The target is a bacterial B12-binding domain-containing protein.

Target sequence: MDILKPLLAAGNVKNRGVVVLGTVKGDLHDIGKNLVGMMMKGKGLTVIDLGTDVPPARFVEQAIANNANIIACSALLTTTMKEMASVVKAVQDAGLQDTIKVMIGGAPVTESFKSTIGADRYTADAATAAEVALQLCQSA

Starting minibinder sequence: GFFEFLNYELTRIERYLKPGELEKDVIGKLLMDQFSALAKVLREGGGDAEEALAIAKRIYDLFIQVKDEPGNRALFEKFLREYKAMQ

Computed backbone of the complex, before any changes:
């Protein structure tokens, strides 16, 4: 990680993409989210970390404000993971589903849940989340 | 740096081993996530191998406290295979 940061900072390499990252409304757990953020930064992504207990509207507002390619949201409780559907809906209601991709992760989250709520990607770990996020930004 | 970050996060995970803080299957997934990130960084040449093994040992010591949860069995077996390969 450390050797990648100096190389990216020293060259003409532009930001490889912008990710808005947060833990969904009602959830205060950030351990997995923080690891995701760290791994994404190591790939050269700009991470706008909103912290925890983030309402769906805040994800969209910050994604617009920062010209984000990705909203990455996390949940660690089964009772809060439903808020991920609200984030997907908020992106759709804003008409941004074709320009902003929604990634989801967290211990209770599954590929099946991703499909059910219409999120764009599910990842099971932070290293994969960083790789997928970079791939999504490069394909845009 | 990254290893200091992991050590700090493992200390926070350790606090969740107290009853009522987090479900043990959630703790197992967090530990596996930490280990997978550590292993990837080490494979890419991003740190001291001795320090990485010390962190992996910390992860092992926490993981064994939750390994008997049914949801953690396969995850712990995967962890053990990869941990053994790291050494």
């Amino acid at each position: 990680m450390d050797i990648l940061k100096p190389l990216l900072a020293a060259g003409n390499v532009k930001n490889r993409g912008v990710v808005v990252l947060g833990t969904v409304k009602g959830d205060l757990h950030d351990i997995g989210k923080n690891l995701v953020g760290m791994m994404m930064k190591g790939k050269g992504l700009t991470v706008i970390d909103l912290g925890t207990d983030v309402p769906p509207a805040r994800f969209v507002e910050q994604a617009i404000a920062n010209n984000a390619n990705i909203i990455a949201c996390s949940a660690l409780l089964t009772t809060t993971m439903k808020e991920m559907a609200s984030v997907v809906k908020a992106v759709q209601d804003a008409g941004l589903q074709d320009t902003i991709k929604v990634m989801i992760g967290g211990a209770p989250v599954t590929e099946s849940f991703k499909s059910t709520i219409g999120a764009d990607r599910y990842t099971a770990d932070a290293a994969t989340a960083a790789e997928v996020a970079l791939q999504l930004c490069q394909s845009a | 740096g990254f290893f200091e970050f992991l050590n700090y996060e493992l200390t926070r995970i350790e606090r969740y081993l107290k009853p009522g803080e987090l479900e043990k299957d959630v703790i197992g997934k967090l530990l596996m996530d930490q280990f997978s990130a550590l292993a990837k960084v080490l494979r890419e040449g991003g740190g001291d191998a001795e320090e990485a093994l010390a962190i992996a040992k910390r992860i092992y010591d926490l993981f064994i406290q939750v390994k008997d949860e049914p949801g953690n069995r396969a995850l712990f077996e995967k962890f053990l295979r990869e941990y053994k390969a790291m050494q």

All structures and binding effects described here are computed estimates, which only experiments could confirm.

Assuming a binder with the swap of glycine 1 to serine were built, would it beat the starting design at binding the target?

Prediction: Probably not; the two would be about even. Gly1 sits in a loop at the very beginning of the binder and has no lasting contact with the target, and neither does serine. The starting sequence remains the working design, the one against which each trial is judged.

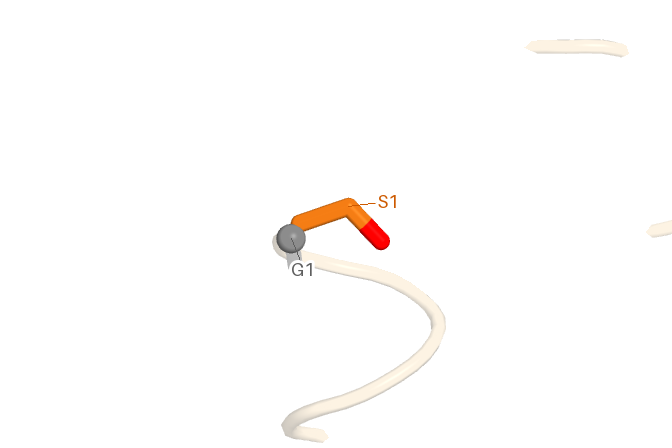
Glycine 1 to serine, with the old residue in gray and the new in orange; target residues, blue in these close-ups, are too distant to appear here. Dashes in these pictures mark polar contacts in a single prediction; the text follows the consensus of the predictions, so the two can differ.

How does predicted affinity change when the binder's alanine 56 is swapped to glycine?

Prediction: It holds steady. Position 56 lies in helix 3, where neither residue engages the target. Elsewhere, the binder's Glu44 comes near the target's Glu131, a pairing of like charges that has no evident cost. The swap is not kept.

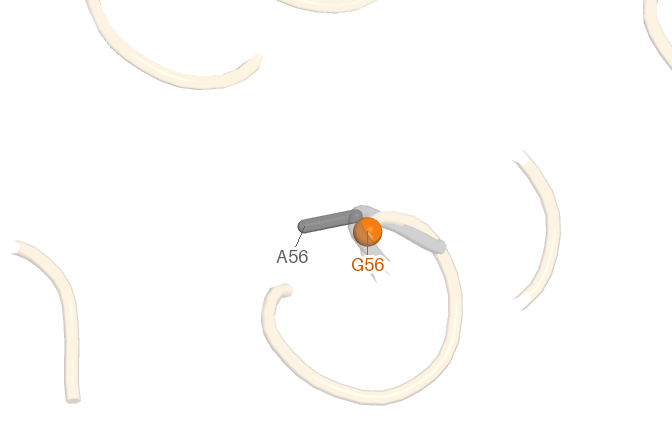
Alanine 56 to glycine, with no target residue near enough to show.

Could swapping alanine 37 to glutamine give the binder a tighter hold on the target?

Prediction: No, the modelled hold is far looser. Ala37, in helix 2, rests its methyl group against the target's Leu35 and Met39. Glutamine keeps both neighbours and also reaches the target's Ala127, but more contact need not mean a better fit. A long side chain with a polar end probably suits this close, hydrophobic spot poorly. Ala37 stays.

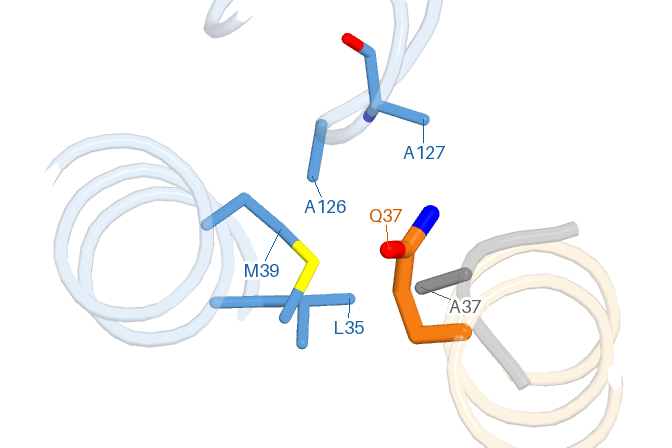
Alanine 37 to glutamine, beside the target's Leu35, Met39, Ala126 and Ala127.

Could you say whether swapping the binder's lysine 29 to glutamate is favourable for binding?

Prediction: No, it is computed to be unfavourable. Lys29, in helix 2, lies against Ala107 in a target loop and forms a hydrogen bond to its backbone. Glutamate still touches that alanine but loses the bond, and the binder's Leu30 parts from the target's Leu76. Lysine's side chain can donate a hydrogen bond and charged glutamate's cannot, which may explain the decline. The working design keeps Lys29.

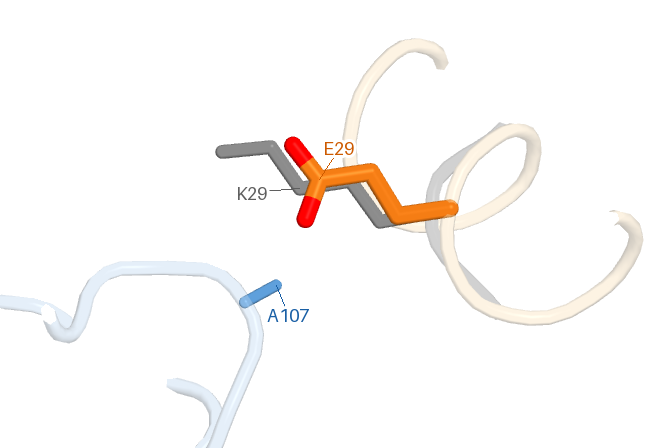
Lysine 29 to glutamate, beside the target's Ala107.

In short, what is the expected effect on binding of swapping the binder's glutamate 9 to isoleucine?

Prediction: It is expected to diminish binding greatly. Glu9, in helix 1, only grazes the target's Ile31 and Asn34. With isoleucine, the binder cannot be placed reliably on the target, so there are no new contacts to interpret. A branched, wholly nonpolar side chain may fit badly here, though that is conjecture. The swap is dropped.

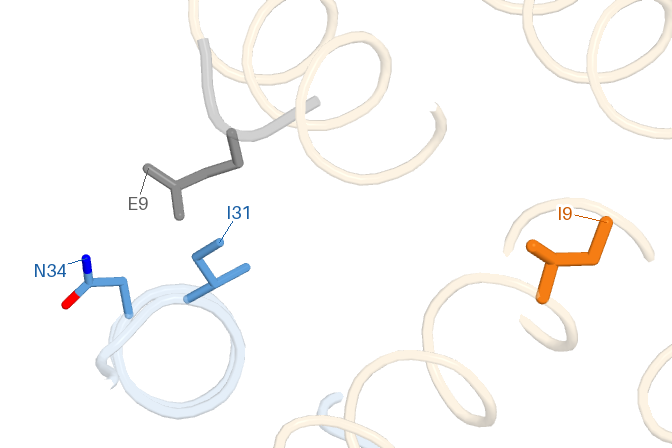
Glutamate 9 to isoleucine, overlaid on the working design's pose, with the target's Ile31 and Asn34.

Is swapping the binder's arginine 12 to glutamate a gain, a loss or neutral for binding?

Prediction: A loss in modelled binding. Arg12, in helix 1, forms a salt bridge with the target's Asp30 and leans on the adjacent Ile31. Glutamate keeps the nonpolar contact but gives up the bridge. The binder's Leu30 also meets the target's Ile31, while its Val26 leaves the target's Leu76. Losing the attraction between opposite charges is the likeliest cause, and Arg12 stays.

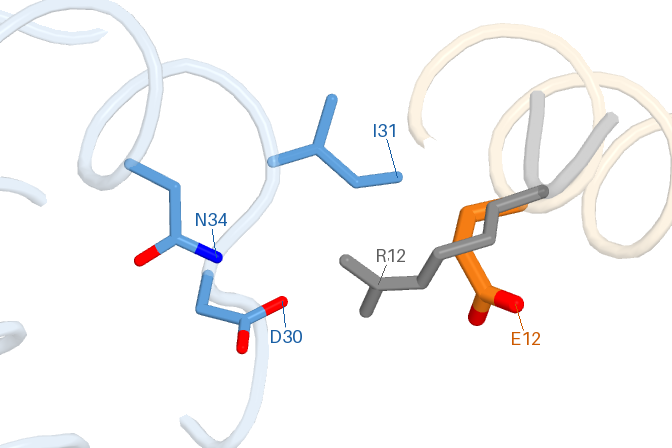
Arginine 12 to glutamate, with the target's Asp30, Ile31 and Asn34.

If a binder with the swap of leucine 42 to histidine were built, would it bind better than the working design?

Prediction: Probably not; they would be about level. Leu42 belongs to helix 2, which runs along the target, but neither it nor histidine makes a consistent contact there. The binder's Glu9 settles against the target's Ile31 without noticeable benefit. The working design is unchanged.

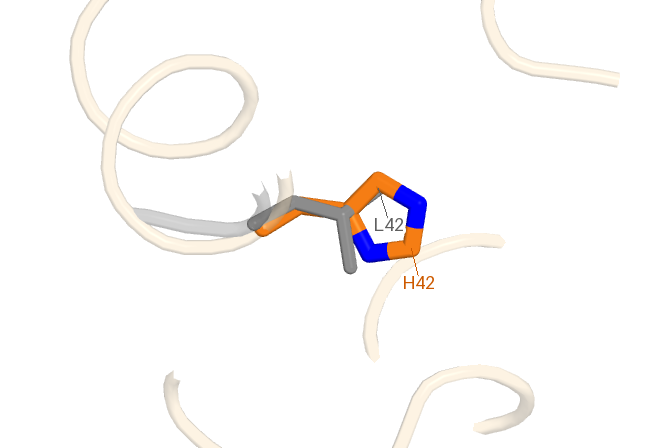
Leucine 42 to histidine, with no target residue in range.

What happens to predicted affinity when the binder's aspartate 33 is swapped to glycine?

Prediction: It falls. Asp33, in helix 2, sits close to the like charge of the target's Asp125, which might look like a flaw. However, it also nestles against that residue and the target's Leu35, and forms a hydrogen bond to the target's backbone at Ala126. Glycine retains only a faint touch on Leu35, although the binder's Glu9 gains contact with the target's Ile31. The lost bond and packing probably outweigh any relief from repulsion, and glycine may also weaken the helix. Asp33 stays.

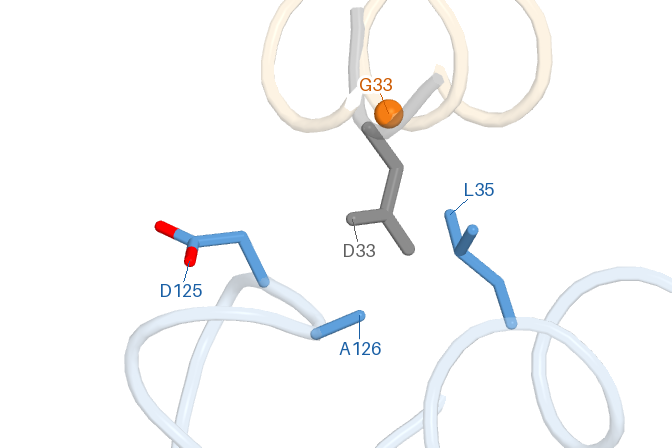
Aspartate 33 to glycine, with the target's Leu35, Asp125 and Ala126.

Could swapping serine 36 to threonine give the binder a tighter hold on the target?

Prediction: Yes, the modelled hold is much tighter. Ser36, in helix 2, has no regular contact with the target, and threonine only brushes the target's Asp125. The contacts do not explain so large an improvement, though threonine's extra methyl group might help this stretch of helix sit better at the edge of the interface. Thr36 becomes part of the working design.

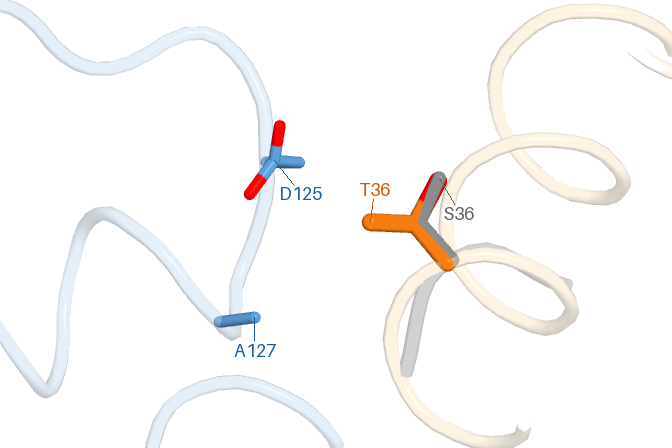
Serine 36 to threonine, near the target's Asp125 and Ala127.

Would you say that swapping the binder's glutamate 9 to glutamine is favourable for binding?

Prediction: Yes, it is computed to be favourable. Where Glu9 only skims the target's Ile31 and Asn34, glutamine rests on Ile31 and forms a hydrogen bond to its backbone. The binder's Leu30 also shifts from the target's Leu76 to Ile31, and its Tyr16 loses touch with the target's His29. Glutamine has nearly the shape of glutamate but is uncharged and can donate a hydrogen bond, which plausibly accounts for the gain. The working design now carries both Gln9 and Thr36.

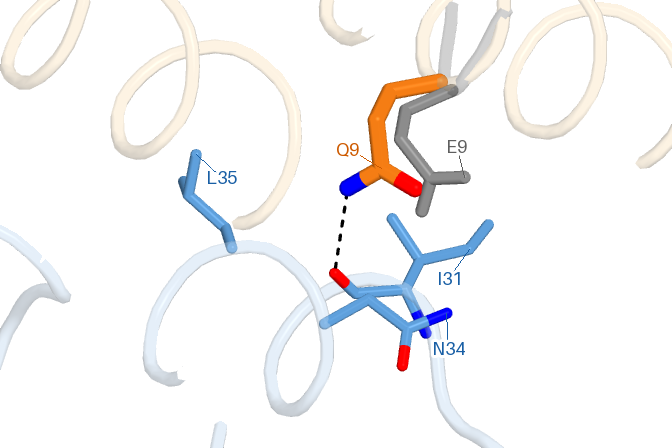
Glutamate 9 to glutamine, with the target's Ile31, Asn34 and Leu35.

Briefly, what effect on binding is expected from swapping the binder's phenylalanine 2 to tyrosine?

Prediction: It is expected to diminish binding sharply. Phe2, at the start of helix 1, lies against the target's Met38 and Met39. Tyrosine touches the same pair, so the contacts alone do not account for the drop. One possibility is that its added hydroxyl is crowded, or lacks a polar partner, on this hydrophobic patch. Phe2 stays.

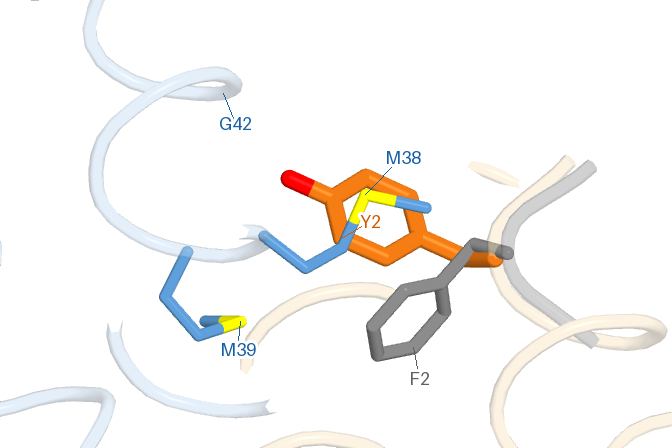
Phenylalanine 2 to tyrosine, with the target's Met38, Met39 and Gly42.

Should the swap of the binder's arginine 12 to lysine be labelled a gain, a loss or neutral for binding?

Prediction: Neutral, as modelled. Lysine preserves both the salt bridge to the target's Asp30 and the contact with its Ile31. The binder's Tyr16 and Leu30 regain the target's His29 and Leu76, respectively, with no clear advantage. Positive charge seems to matter more here than the particular shape of arginine. The working design keeps Arg12.

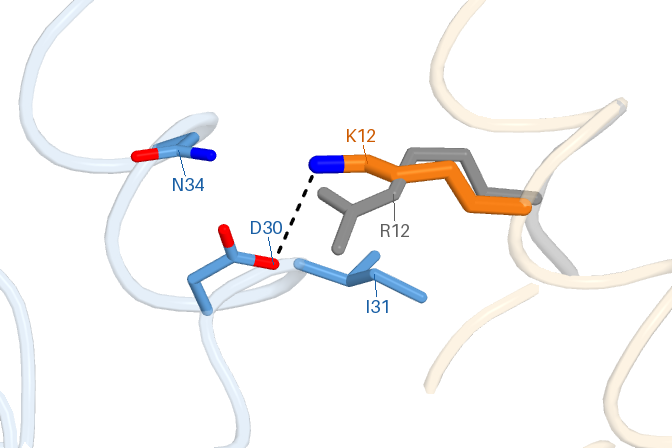
Arginine 12 to lysine, with the target's Asp30, Ile31 and Asn34.

Assuming a binder with the swap of glutamine 9 to tyrosine were built, would it beat the working design at binding?

Prediction: Probably not; it would fall far short. The swap removes the amide that bonds to the target's backbone at Ile31, and no trustworthy arrangement of the complex emerges, so tyrosine's contacts are unknown. Its ring may simply be too bulky. Taken with the isoleucine and glutamate results, this suggests that the position favours a slender polar side chain, preferably one that donates a hydrogen bond. Gln9 stays.

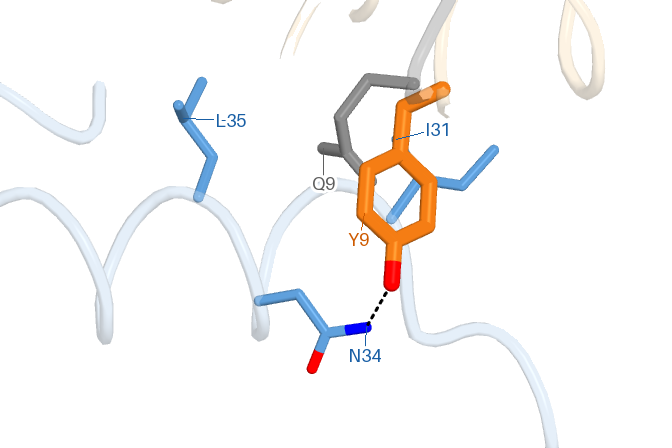
Glutamine 9 to tyrosine, with the target's Ile31, Asn34 and Leu35.

With Gln9 and Thr36 now in the binder, how does swapping its arginine 12 to glutamate change predicted affinity?

Prediction: It falls, as in the earlier trial of this swap. Glutamate still touches the target's Ile31 but cannot form the salt bridge with its Asp30. A restored contact between the binder's Tyr16 and the target's His29 does not make up the difference. Since lysine is tolerated and glutamate falls short in both settings, charge is the most consistent explanation. Arg12 is retained.

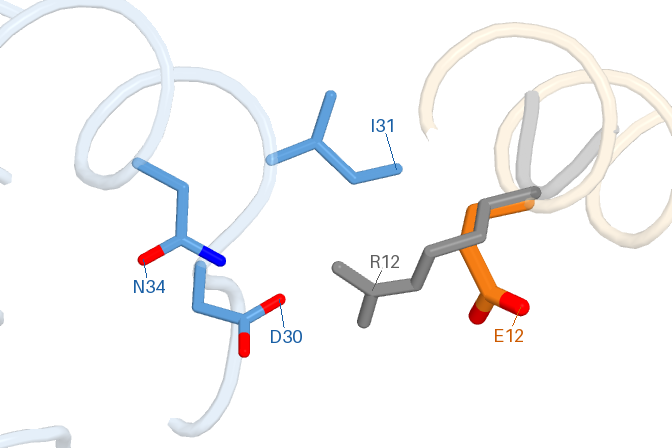
Arginine 12 to glutamate, shown beside the target's Asp30, Ile31 and Asn34.

Could swapping threonine 36 to asparagine tighten the binder's hold on the target?

Prediction: No, the modelled hold stays similar. Thr36 makes only glancing contact with the target's Asp125 and Ala127. Asparagine forms a hydrogen bond to that aspartate, while the binder's Leu30 loses contact with the target's Ile31. The two changes may cancel, or the new bond may be worth little in competition with water. Thr36 stays.

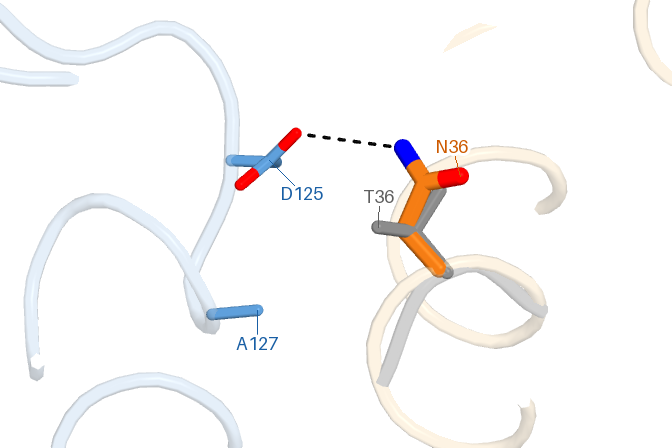
Threonine 36 to asparagine, near the target's Asp125 and Ala127.

Could you say whether swapping the binder's glutamate 82 to isoleucine is favourable for binding?

Prediction: It is computed to be neutral, neither favourable nor harmful. Position 82 is in helix 4, and neither side chain keeps up any contact with the target. At the interface, the binder's Tyr16 picks up the target's His29 and its Leu30 lets go of the target's Ile31, with no apparent net effect. The swap is not carried forward.

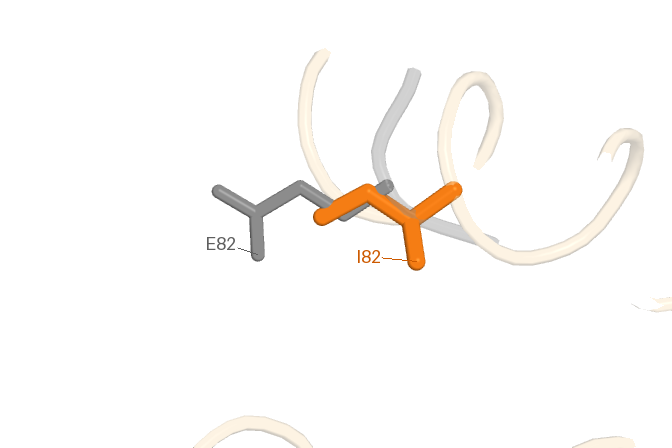
Glutamate 82 to isoleucine, with no target residue close enough to appear.

What is the expected effect on binding of swapping the binder's glutamine 34 to lysine?

Prediction: It is expected to diminish binding severely. Gln34, in helix 2, lightly touches the target's Ile31 and Leu35. The lysine variant has no dependable placement on the target, so any explanation is tentative, but a positive charge may be costly so near these hydrophobic side chains. Gln34 stays.

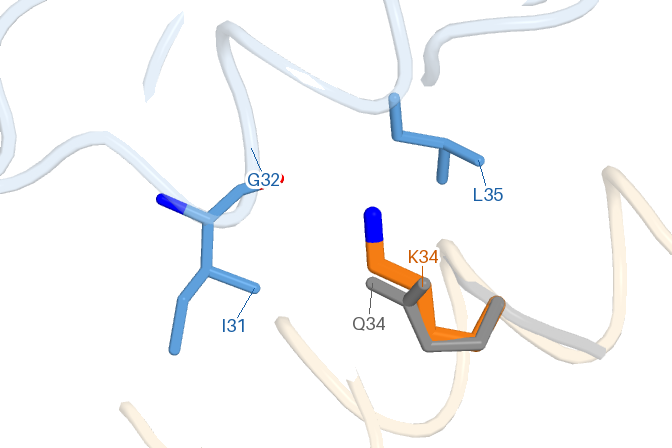
Glutamine 34 to lysine, overlaid on the working design's pose, with the target's Ile31, Gly32 and Leu35.

Which design comes out best overall?

Prediction: The working design that carries serine 36 to threonine and glutamate 9 to glutamine. It is predicted to bind far better than the starting design, and its interface is modelled with confidence.

Final binder sequence: GFFEFLNYQLTRIERYLKPGELEKDVIGKLLMDQFTALAKVLREGGGDAEEALAIAKRIYDLFIQVKDEPGNRALFEKFLREYKAMQ

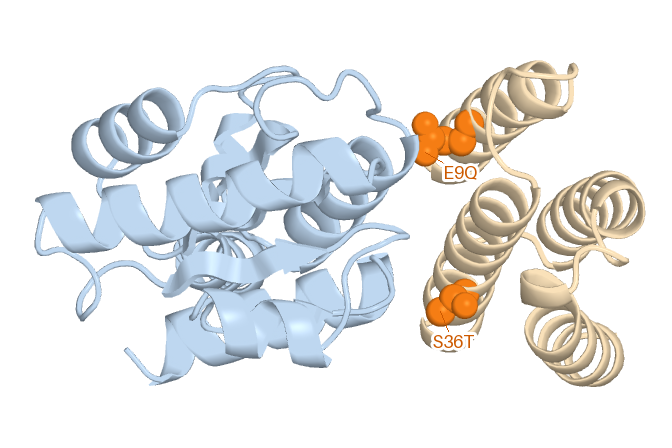
The whole final complex, with the target in pale blue, the binder in pale orange and the side chains that differ from the start as orange spheres.

What does this target want from a binder?

Prediction: The models favour two helices that cover the target's hydrophobic Ile31, Leu35, Met38 and Met39. The binder does this with Phe2, Phe5, Ile13 and Tyr16 in helix 1 and Leu30, Ala37 and Val41 in helix 2, while its Leu22 and Val26 reach Leu76 in a target loop. Of these, only positions 2 and 37 are varied in the trials, and the results favour a plain aromatic ring at 2 and a small nonpolar side chain at 37.

Around that core, the predictions favour well-matched polar residues on the binder: glutamine at 9, lysine at 29 and aspartate at 33, which bond to the target's backbone at Ile31, Ala107 and Ala126, respectively, and arginine or lysine at 12 opposite the target's Asp30. At binder position 36, threonine does much better than serine for reasons that remain unclear, and asparagine does about as well as threonine. The binder's Lys40 and Glu44 form modelled salt bridges with the target's Glu131 and Lys43, though no trial tests their worth.

The predictions argue against giving the binder glutamate at 12 or 29, tyrosine at 2, glutamine at 37, glycine at 33, isoleucine or tyrosine at 9, or lysine at 34. Swaps away from the target, at 1, 42, 56 and 82, make little difference. Positions that scarcely touch it deserve more care, since swaps at 9, 34 and 36 bring some of the largest predicted changes in binding.